The target was a lipoprotein with this sequence: MFKTSRGRSLALKAFLATALIGISGCASDIMKNYIGQPVESVVLDYGPPTTVVELGPGERAYQWRKISTNVVSGSSSGEVRHTKHGTEYEETETPGYVERQECFYTFYARSSGGRWFITNFRKPKLECE

The starting binder was this nanobody, numbered sequentially along its chain: QVQLVESGGGLVQAGGSLRLSCAASGSIFNVLYEGWYRQAPGKQRELVATISSGGRTSYADSVKGRFTISRDNAKNTVYLQMNSLKPEDTAVYYCRHLELEDDPFRQYWGQGTQVTVSS

Backbone model:
Amino acid sequence: MFKTSRGRSLALKAFLATALIGISGCASDIMKNYIGQPVESVVLDYGPPTTVVELGPGERAYQWRKISTNVVSGSSSGEVRHTKHGTEYEETETPGYVERQECFYTFYARSSGGRWFITNFRKPKLECE
Amino acid sequence: QVQLVESGGGLVQAGGSLRLSCAASGSIFNVLYEGWYRQAPGKQRELVATISSGGRTSYADSVKGRFTISRDNAKNTVYLQMNSLKPEDTAVYYCRHLELEDDPFRQYWGQGTQVTVSS
Repeated sequence: MFKTSRGRSLALKAFLATALIGISGCASDIMKNYIGQPVESVVLDYGPPTTVVELGPGERAYQWRKISTNVVSGSSSGEVRHTKHGTEYEETETPGYVERQECFYTFYARSSGGRWFITNFRKPKLECE
Repeated sequence: QVQLVESGGGLVQAGGSLRLSCAASGSIFNVLYEGWYRQAPGKQRELVATISSGGRTSYADSVKGRFTISRDNAKNTVYLQMNSLKPEDTAVYYCRHLELEDDPFRQYWGQGTQVTVSS
């Protein structure tokens, strides 16, 4: 007798799965999770900072430098050519190369109780997200 | 390239006053923080005062109420007014400009000016 259509539930599950996939790739989302934590939490996960700068009494900026590499694959293409002795195949190759990206990740911190706590971060460049 | 020149240091009796100036020349872009540091003989360099681009000031506890940092944007000059000077204020005073908008951080220092407070 009654409709058992719960299509809203199925669409919701699919939407949640898509949203989770979309969130996992952003450096800013990861950095946001450190707000309120001690700087040591970043050091534990990513090693010592590259640069530490004092901004004012009880204020610092901590910066990490990361080098990322992207491998751009080579390609090949073929061409069939007919001669008086038969069919021949010619291949043309384009070599691959390595691309390097320099990225900087900056946290701001304030002193409390002799320790340094993250208060904010600088949004990294889009290509570094 | 930014060049910073401090001036206004010298010898003064305890209780006296001095005004330090830090004039900036060259291409100045996106300066977010300007400040004064000092280093006494045999001691580490310490932060004295800072001023943000928005005009917010901060001071070390040892100088609060006696020192005032200010900025004249038209002259690209930062000042440190030092009143009620004590022998403990004797040091080389350095100005610093800090740019945080670009990666990596760019930090510029002056050569320093001597302040000597006699008792």

Every structure and every effect on binding here was computed, not measured.

## Trial 1: Y33F

The first change was Y33F, in the binder's CDR1, where the tyrosine rested against target L55. Predicted affinity fell sharply, and the starting design remained the parent sequence. The variant could not be placed reliably on the target. All it had lost was a hydroxyl, which suggests that a polar tip mattered here.

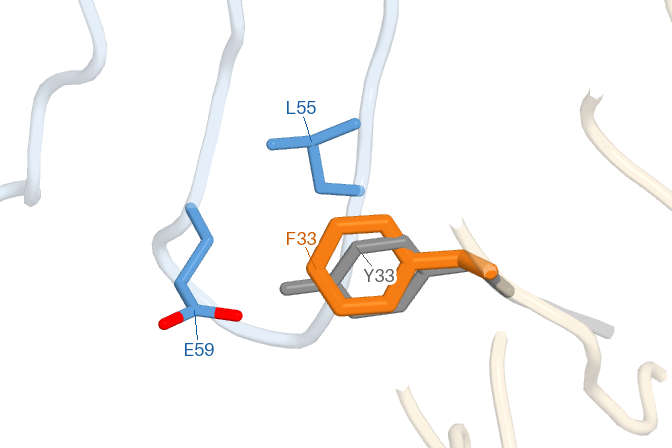
Y33F beside target L55 and E59, with the old side chain in gray, the new one in orange and target residues in blue. Each close-up shows one of several predicted models, with close polar atoms joined by dashes; a bond that most other predictions lack is treated as absent in the text.

## Trial 2: Y59F

Next came the same swap in CDR2, Y59F, at a tyrosine that only grazed target P57. Predicted affinity held steady, and the change was not kept. The phenylalanine grazed P57 too, so the hydroxyl seemed to contribute little in this setting.

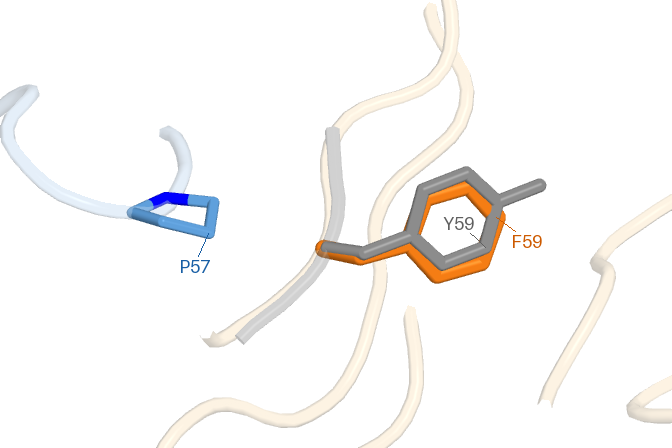
Y59F, shown with target P57.

## Trial 3: E101P

In CDR3, E101P replaced a glutamate that made only faint contact with target R122. This change was expected to hurt badly and was dropped. No dependable binding pose emerged. So faint a contact hardly explains the loss, but proline restricts the backbone and may have bent the loop out of shape.

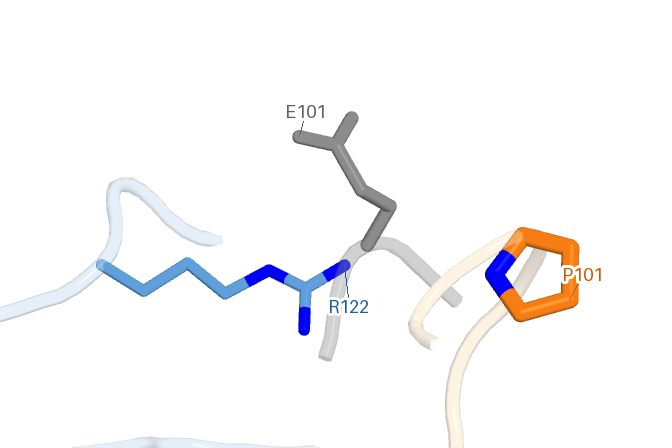
E101P laid onto the pose of the parent sequence, near target R122.

## Trial 4: D102E

One step along the loop, D102E lengthened an aspartate that also just brushed target R122. It was expected to make no real difference, so the aspartate stayed. The glutamate kept the charge but found no lasting partner on the target, and its extra reach apparently bought nothing.

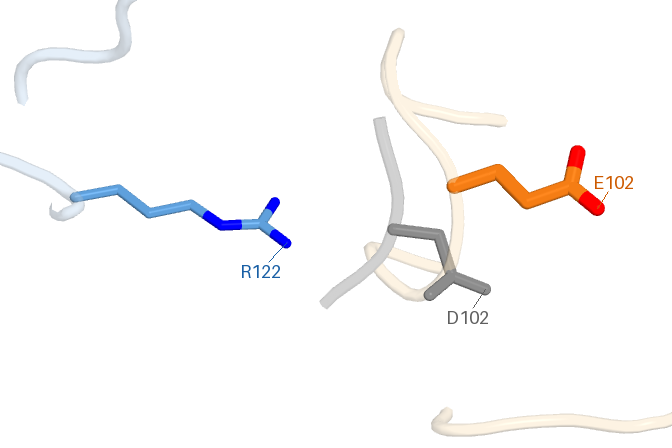
D102E, shown with target R122.

## Trial 5: Y33W

Back in CDR1, Y33W put a larger ring system in place of the tyrosine lying against target L55. Predicted affinity fell, and the tyrosine was retained. With the variant's position on the target uncertain, we can only infer that more aromatic surface was no substitute for a well-placed polar tip.

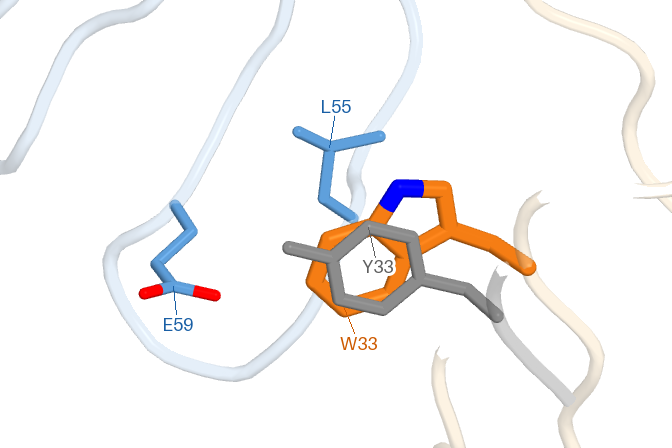
Y33W beside target L55 and E59.

## Trial 6: D103L

D103L changed a busy CDR3 residue. The aspartate hydrogen-bonded to target Q63, leaned on target F104 and formed a salt bridge with target R122. Leucine was expected to hurt and was set aside. The variant had no convincing pose. Leucine has roughly the branched shape of aspartate, but its side chain offers neither charge nor hydrogen bonding, which was the likely problem.

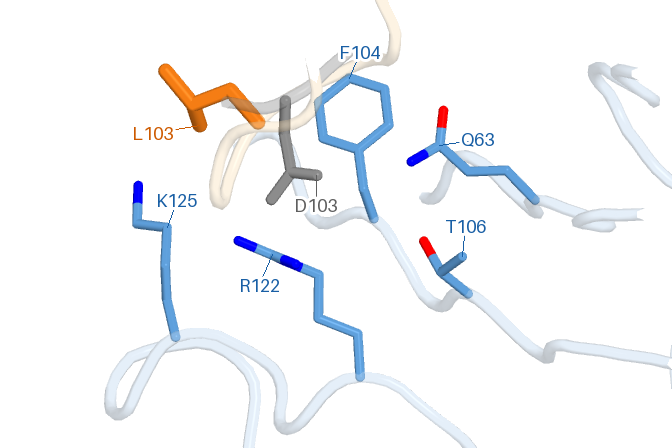
D103L among target Q63, F104, T106, R122 and K125.

## Trial 7: D103P

D103P replaced the same aspartate, with its links to target Q63, F104 and R122. Again predicted affinity fell, leaving the parent sequence as it was. This complex could not be modelled with confidence either. Proline may have strained the loop, but the simplest reading of both trials is that the site favored an acid facing R122.

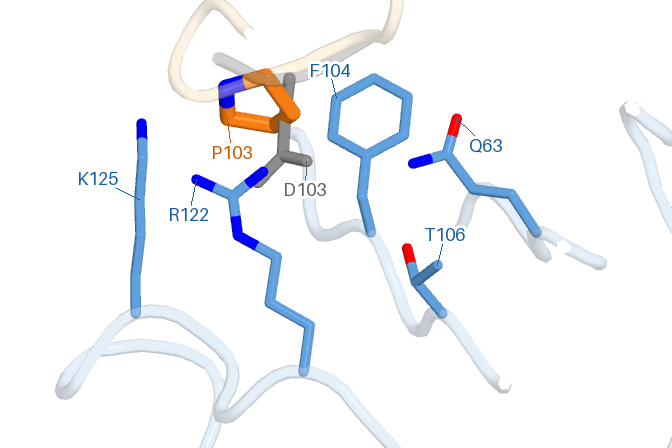
D103P among target Q63, F104, T106, R122 and K125.

## Trial 8: Q107E

Near the end of CDR3, Q107E added a charge where glutamine lightly touched target V53. Predicted affinity stayed about level, and the change went no further. The glutamate made no consistent contact with the target, as one might expect at the edge of an interface, beside a valine with no charge to pair with.

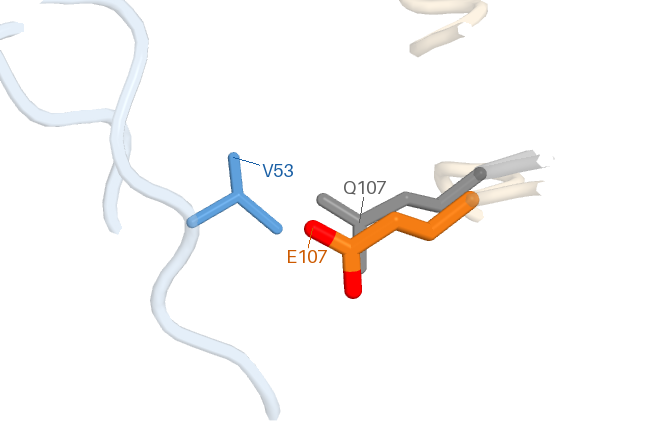
Q107E, shown with target V53.

## Trial 9: P104F

P104F changed a binder proline that sat against a target residue with the same number, F104. Predicted affinity rose, and this variant became the parent sequence.

The new phenylalanine still lay against target F104, plausibly offering that ring a broader surface. Elsewhere, binder Y37 gained a hydrogen bond to target E54, and binder D103 traded its hydrogen bond to target Q63 for one involving the backbone. Removing the proline may therefore also have let the interface settle differently.

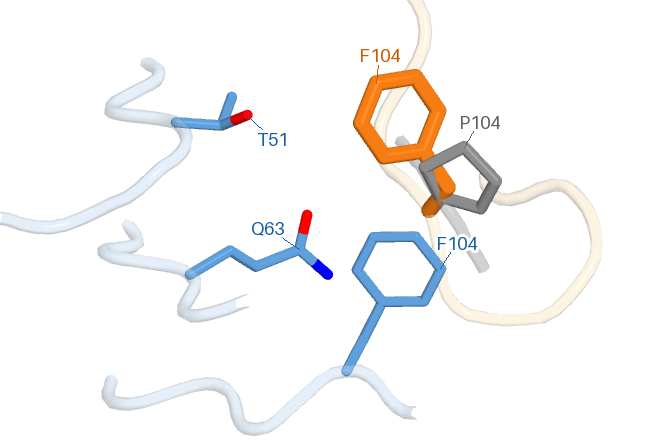
Binder change P104F, with target T51, Q63 and F104.

## Trial 10: L98F

On that background, L98F enlarged a CDR3 leucine nestled against target V53. The result was a steep fall in predicted affinity, so the leucine stayed. No trustworthy pose was found. Both side chains are hydrophobic, which points to shape: the rigid ring probably did not fit the space that leucine filled.

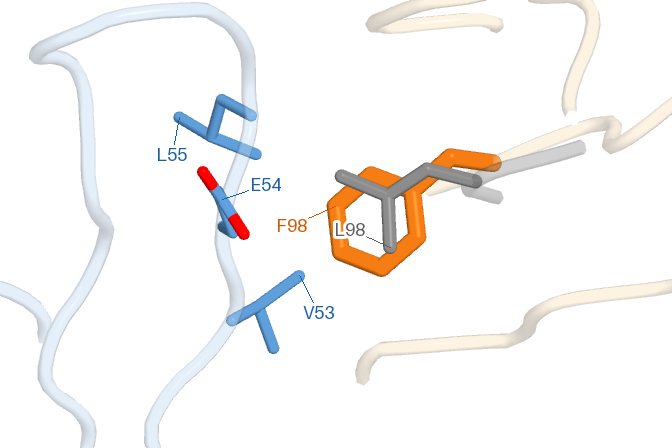
L98F beside target V53, E54 and L55.

## Trial 11: Y33R

Y33R brought a positive charge to the CDR1 position where tyrosine met target L55. Arginine was expected to help, and it joined P104F in the parent sequence.

It kept the packing against L55, hydrogen-bonded to that residue's backbone and formed a salt bridge with target E59, although a backbone hydrogen bond between binder F105 and target Q63 was lost. Arginine seems to have suited both sides of this site, with a hydrocarbon stem for the leucine and a charged tip for the glutamate.

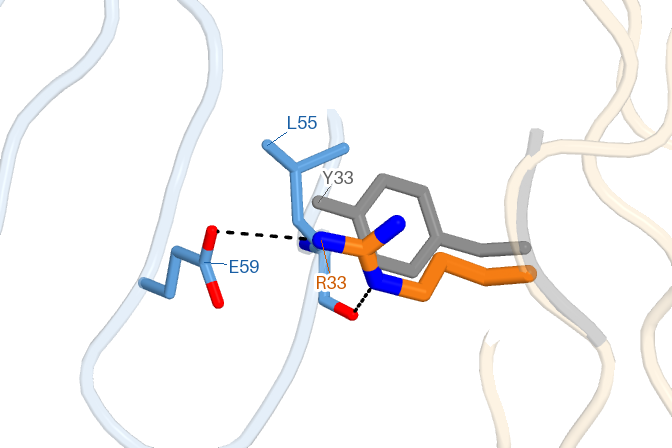
Y33R beside target L55 and E59.

## Trial 12: R33F

R33F then exchanged that arginine, with its ties to target L55 and E59, for a plain ring. Predicted affinity fell, and the arginine was kept.

This time the phenylalanine could be seen resting on L55, but without the hydrogen bond or the salt bridge. Binder F105 regained its backbone hydrogen bond with target Q63, while binder T50 lost touch with target G56. Taken together, the trials at position 33 suggest that packing alone was not enough, and that a polar group reaching toward E59 made the difference.

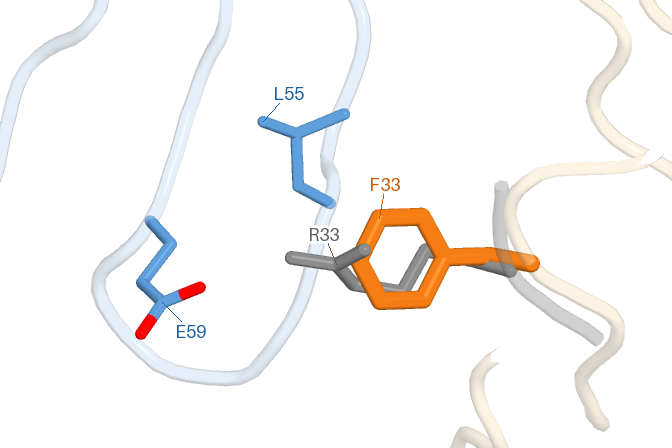
R33F beside target L55 and E59.

## Trial 13: Y59F

Y59F returned, now alongside Y33R and P104F, with the tyrosine still at the fringe of target P57. Here it was expected to help, and it entered the parent sequence.

The phenylalanine was just as marginal a neighbor of P57, and binder Q107 lost its packing against target V53. These contacts do not explain the gain. Notice, though, that a change with no effect on one background was favored on another.

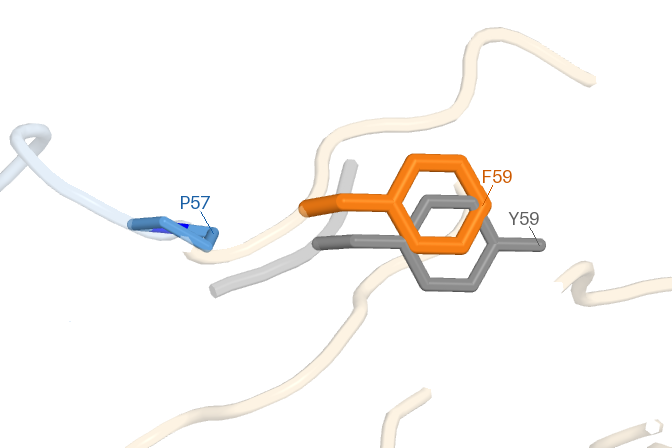
Y59F on the later background, with target P57.

## Trial 14: F105L

F105L shrank a CDR3 ring that spread across target V53, A61, Q63 and T106. Down went predicted affinity, and the parent sequence stood.

The leucine lay against Q63 and made a backbone hydrogen bond with it, but no longer reached V53, A61 or T106. Binder S58 picked up contact with target P57, as did binder Q107 with target V53, while binder T50 parted from target G56. The gains evidently did not make up for the surface left uncovered.

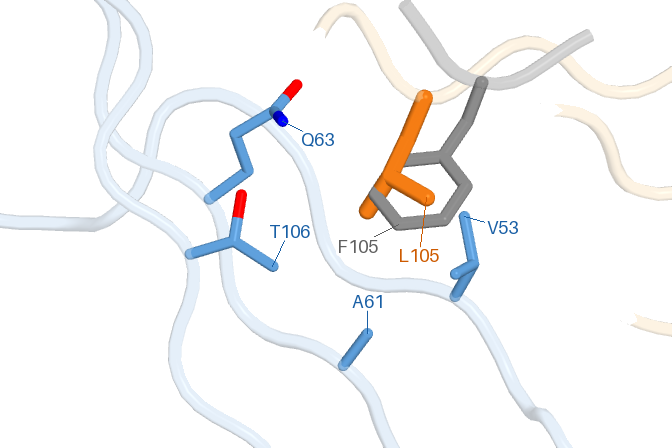
F105L among target V53, A61, Q63 and T106.

## Trial 15: F104E and F105L

This trial made two changes at once, F104E and F105L. In the parent sequence, binder F104 lay against target F104, and binder F105 covered target V53, A61, Q63 and T106. Together they raised predicted affinity, and both were carried forward.

Binder E104 still rested on target F104, though it came close to the like charge of target E102. Binder L105 now touched target T51, V53 and Q63, with a backbone hydrogen bond to Q63. Once more, binder S58 gained contact with target P57 and binder T50 lost it with target G56.

Since F105L alone was expected to hurt, the glutamate made the difference when leucine was its neighbor, perhaps by letting the leucine settle toward T51 and V53. But F104E was never tried alone, and the nearby negative charge would normally count against it, so the contacts explain this result only in part.

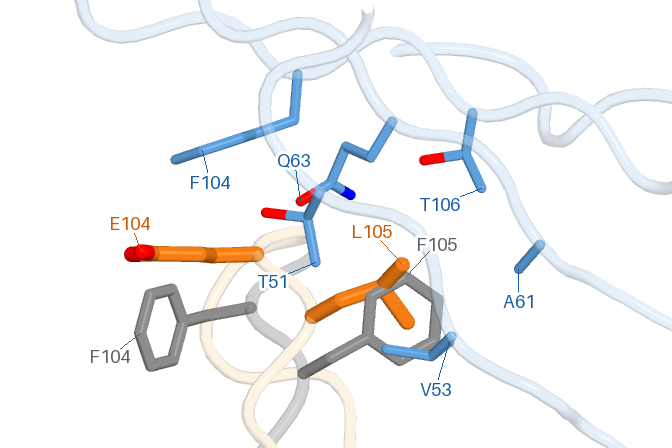
Binder changes F104E and F105L, with target T51, V53, A61, Q63, F104 and T106.

## Trial 16: F59M

F59M put a flexible side chain in place of the CDR2 ring that skimmed target P57. Predicted affinity was essentially unchanged, and the phenylalanine stayed. Methionine skimmed P57 as well, suggesting that this outlying position did not require a ring.

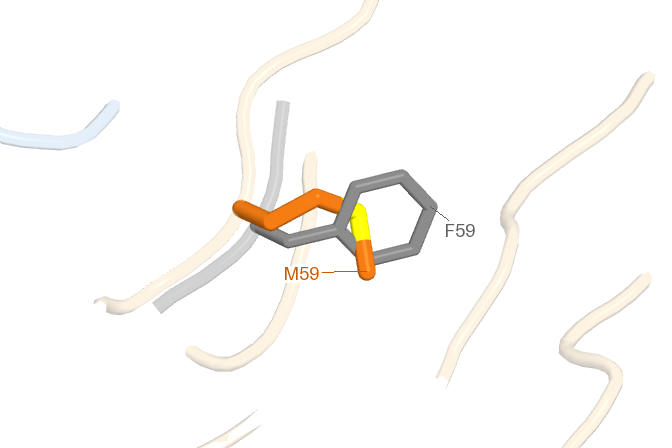
F59M, with no target residue close enough to be drawn.

## The final design and what the target favored

The best design came from trial 15 and carried Y33R, Y59F, P104E and F105L relative to the start. Its predicted affinity was far higher, and its interface was modelled with confidence.

Its sequence was: QVQLVESGGGLVQAGGSLRLSCAASGSIFNVLREGWYRQAPGKQRELVATISSGGRTSFADSVKGRFTISRDNAKNTVYLQMNSLKPEDTAVYYCRHLELEDDELRQYWGQGTQVTVSS

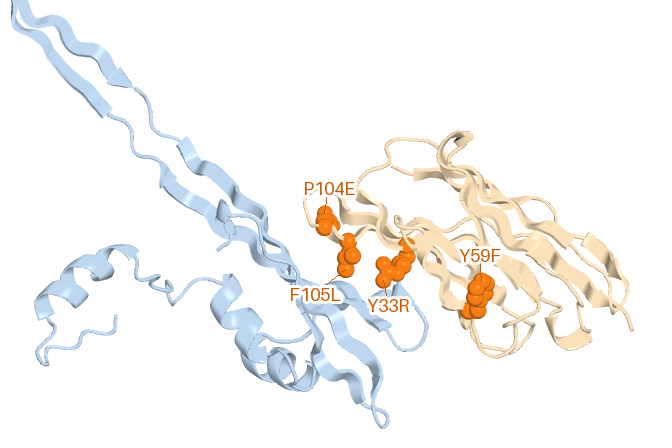
The whole final complex, with the target in pale blue, the binder in pale orange and the side chains that differ from the start as orange spheres.

So what did this target want? Along its stretch from V53 to E59, the predictions favored close packing backed by polar contacts. Binder position 33 did best as arginine, lying on target L55 and pairing with target E59, and position 98 as leucine against target V53. Binder Y37 and R96 hydrogen-bonded to target E54, and binder L47 and S58 met target P57, although none of these binder residues was varied.

In CDR3, the predictions favored aspartate at 103, salt-bridged to target R122, and in the final model binder D102 also paired with target K125. Positions 104 and 105 were best judged together, with glutamate against target F104 and leucine across target T51, V53 and Q63. Away from the center, binder position 59 accepted phenylalanine or methionine about equally.

The predictions argued against phenylalanine or tryptophan at binder position 33, phenylalanine at 98, proline at 101, leucine or proline at 103, and leucine at 105 while 104 remained phenylalanine.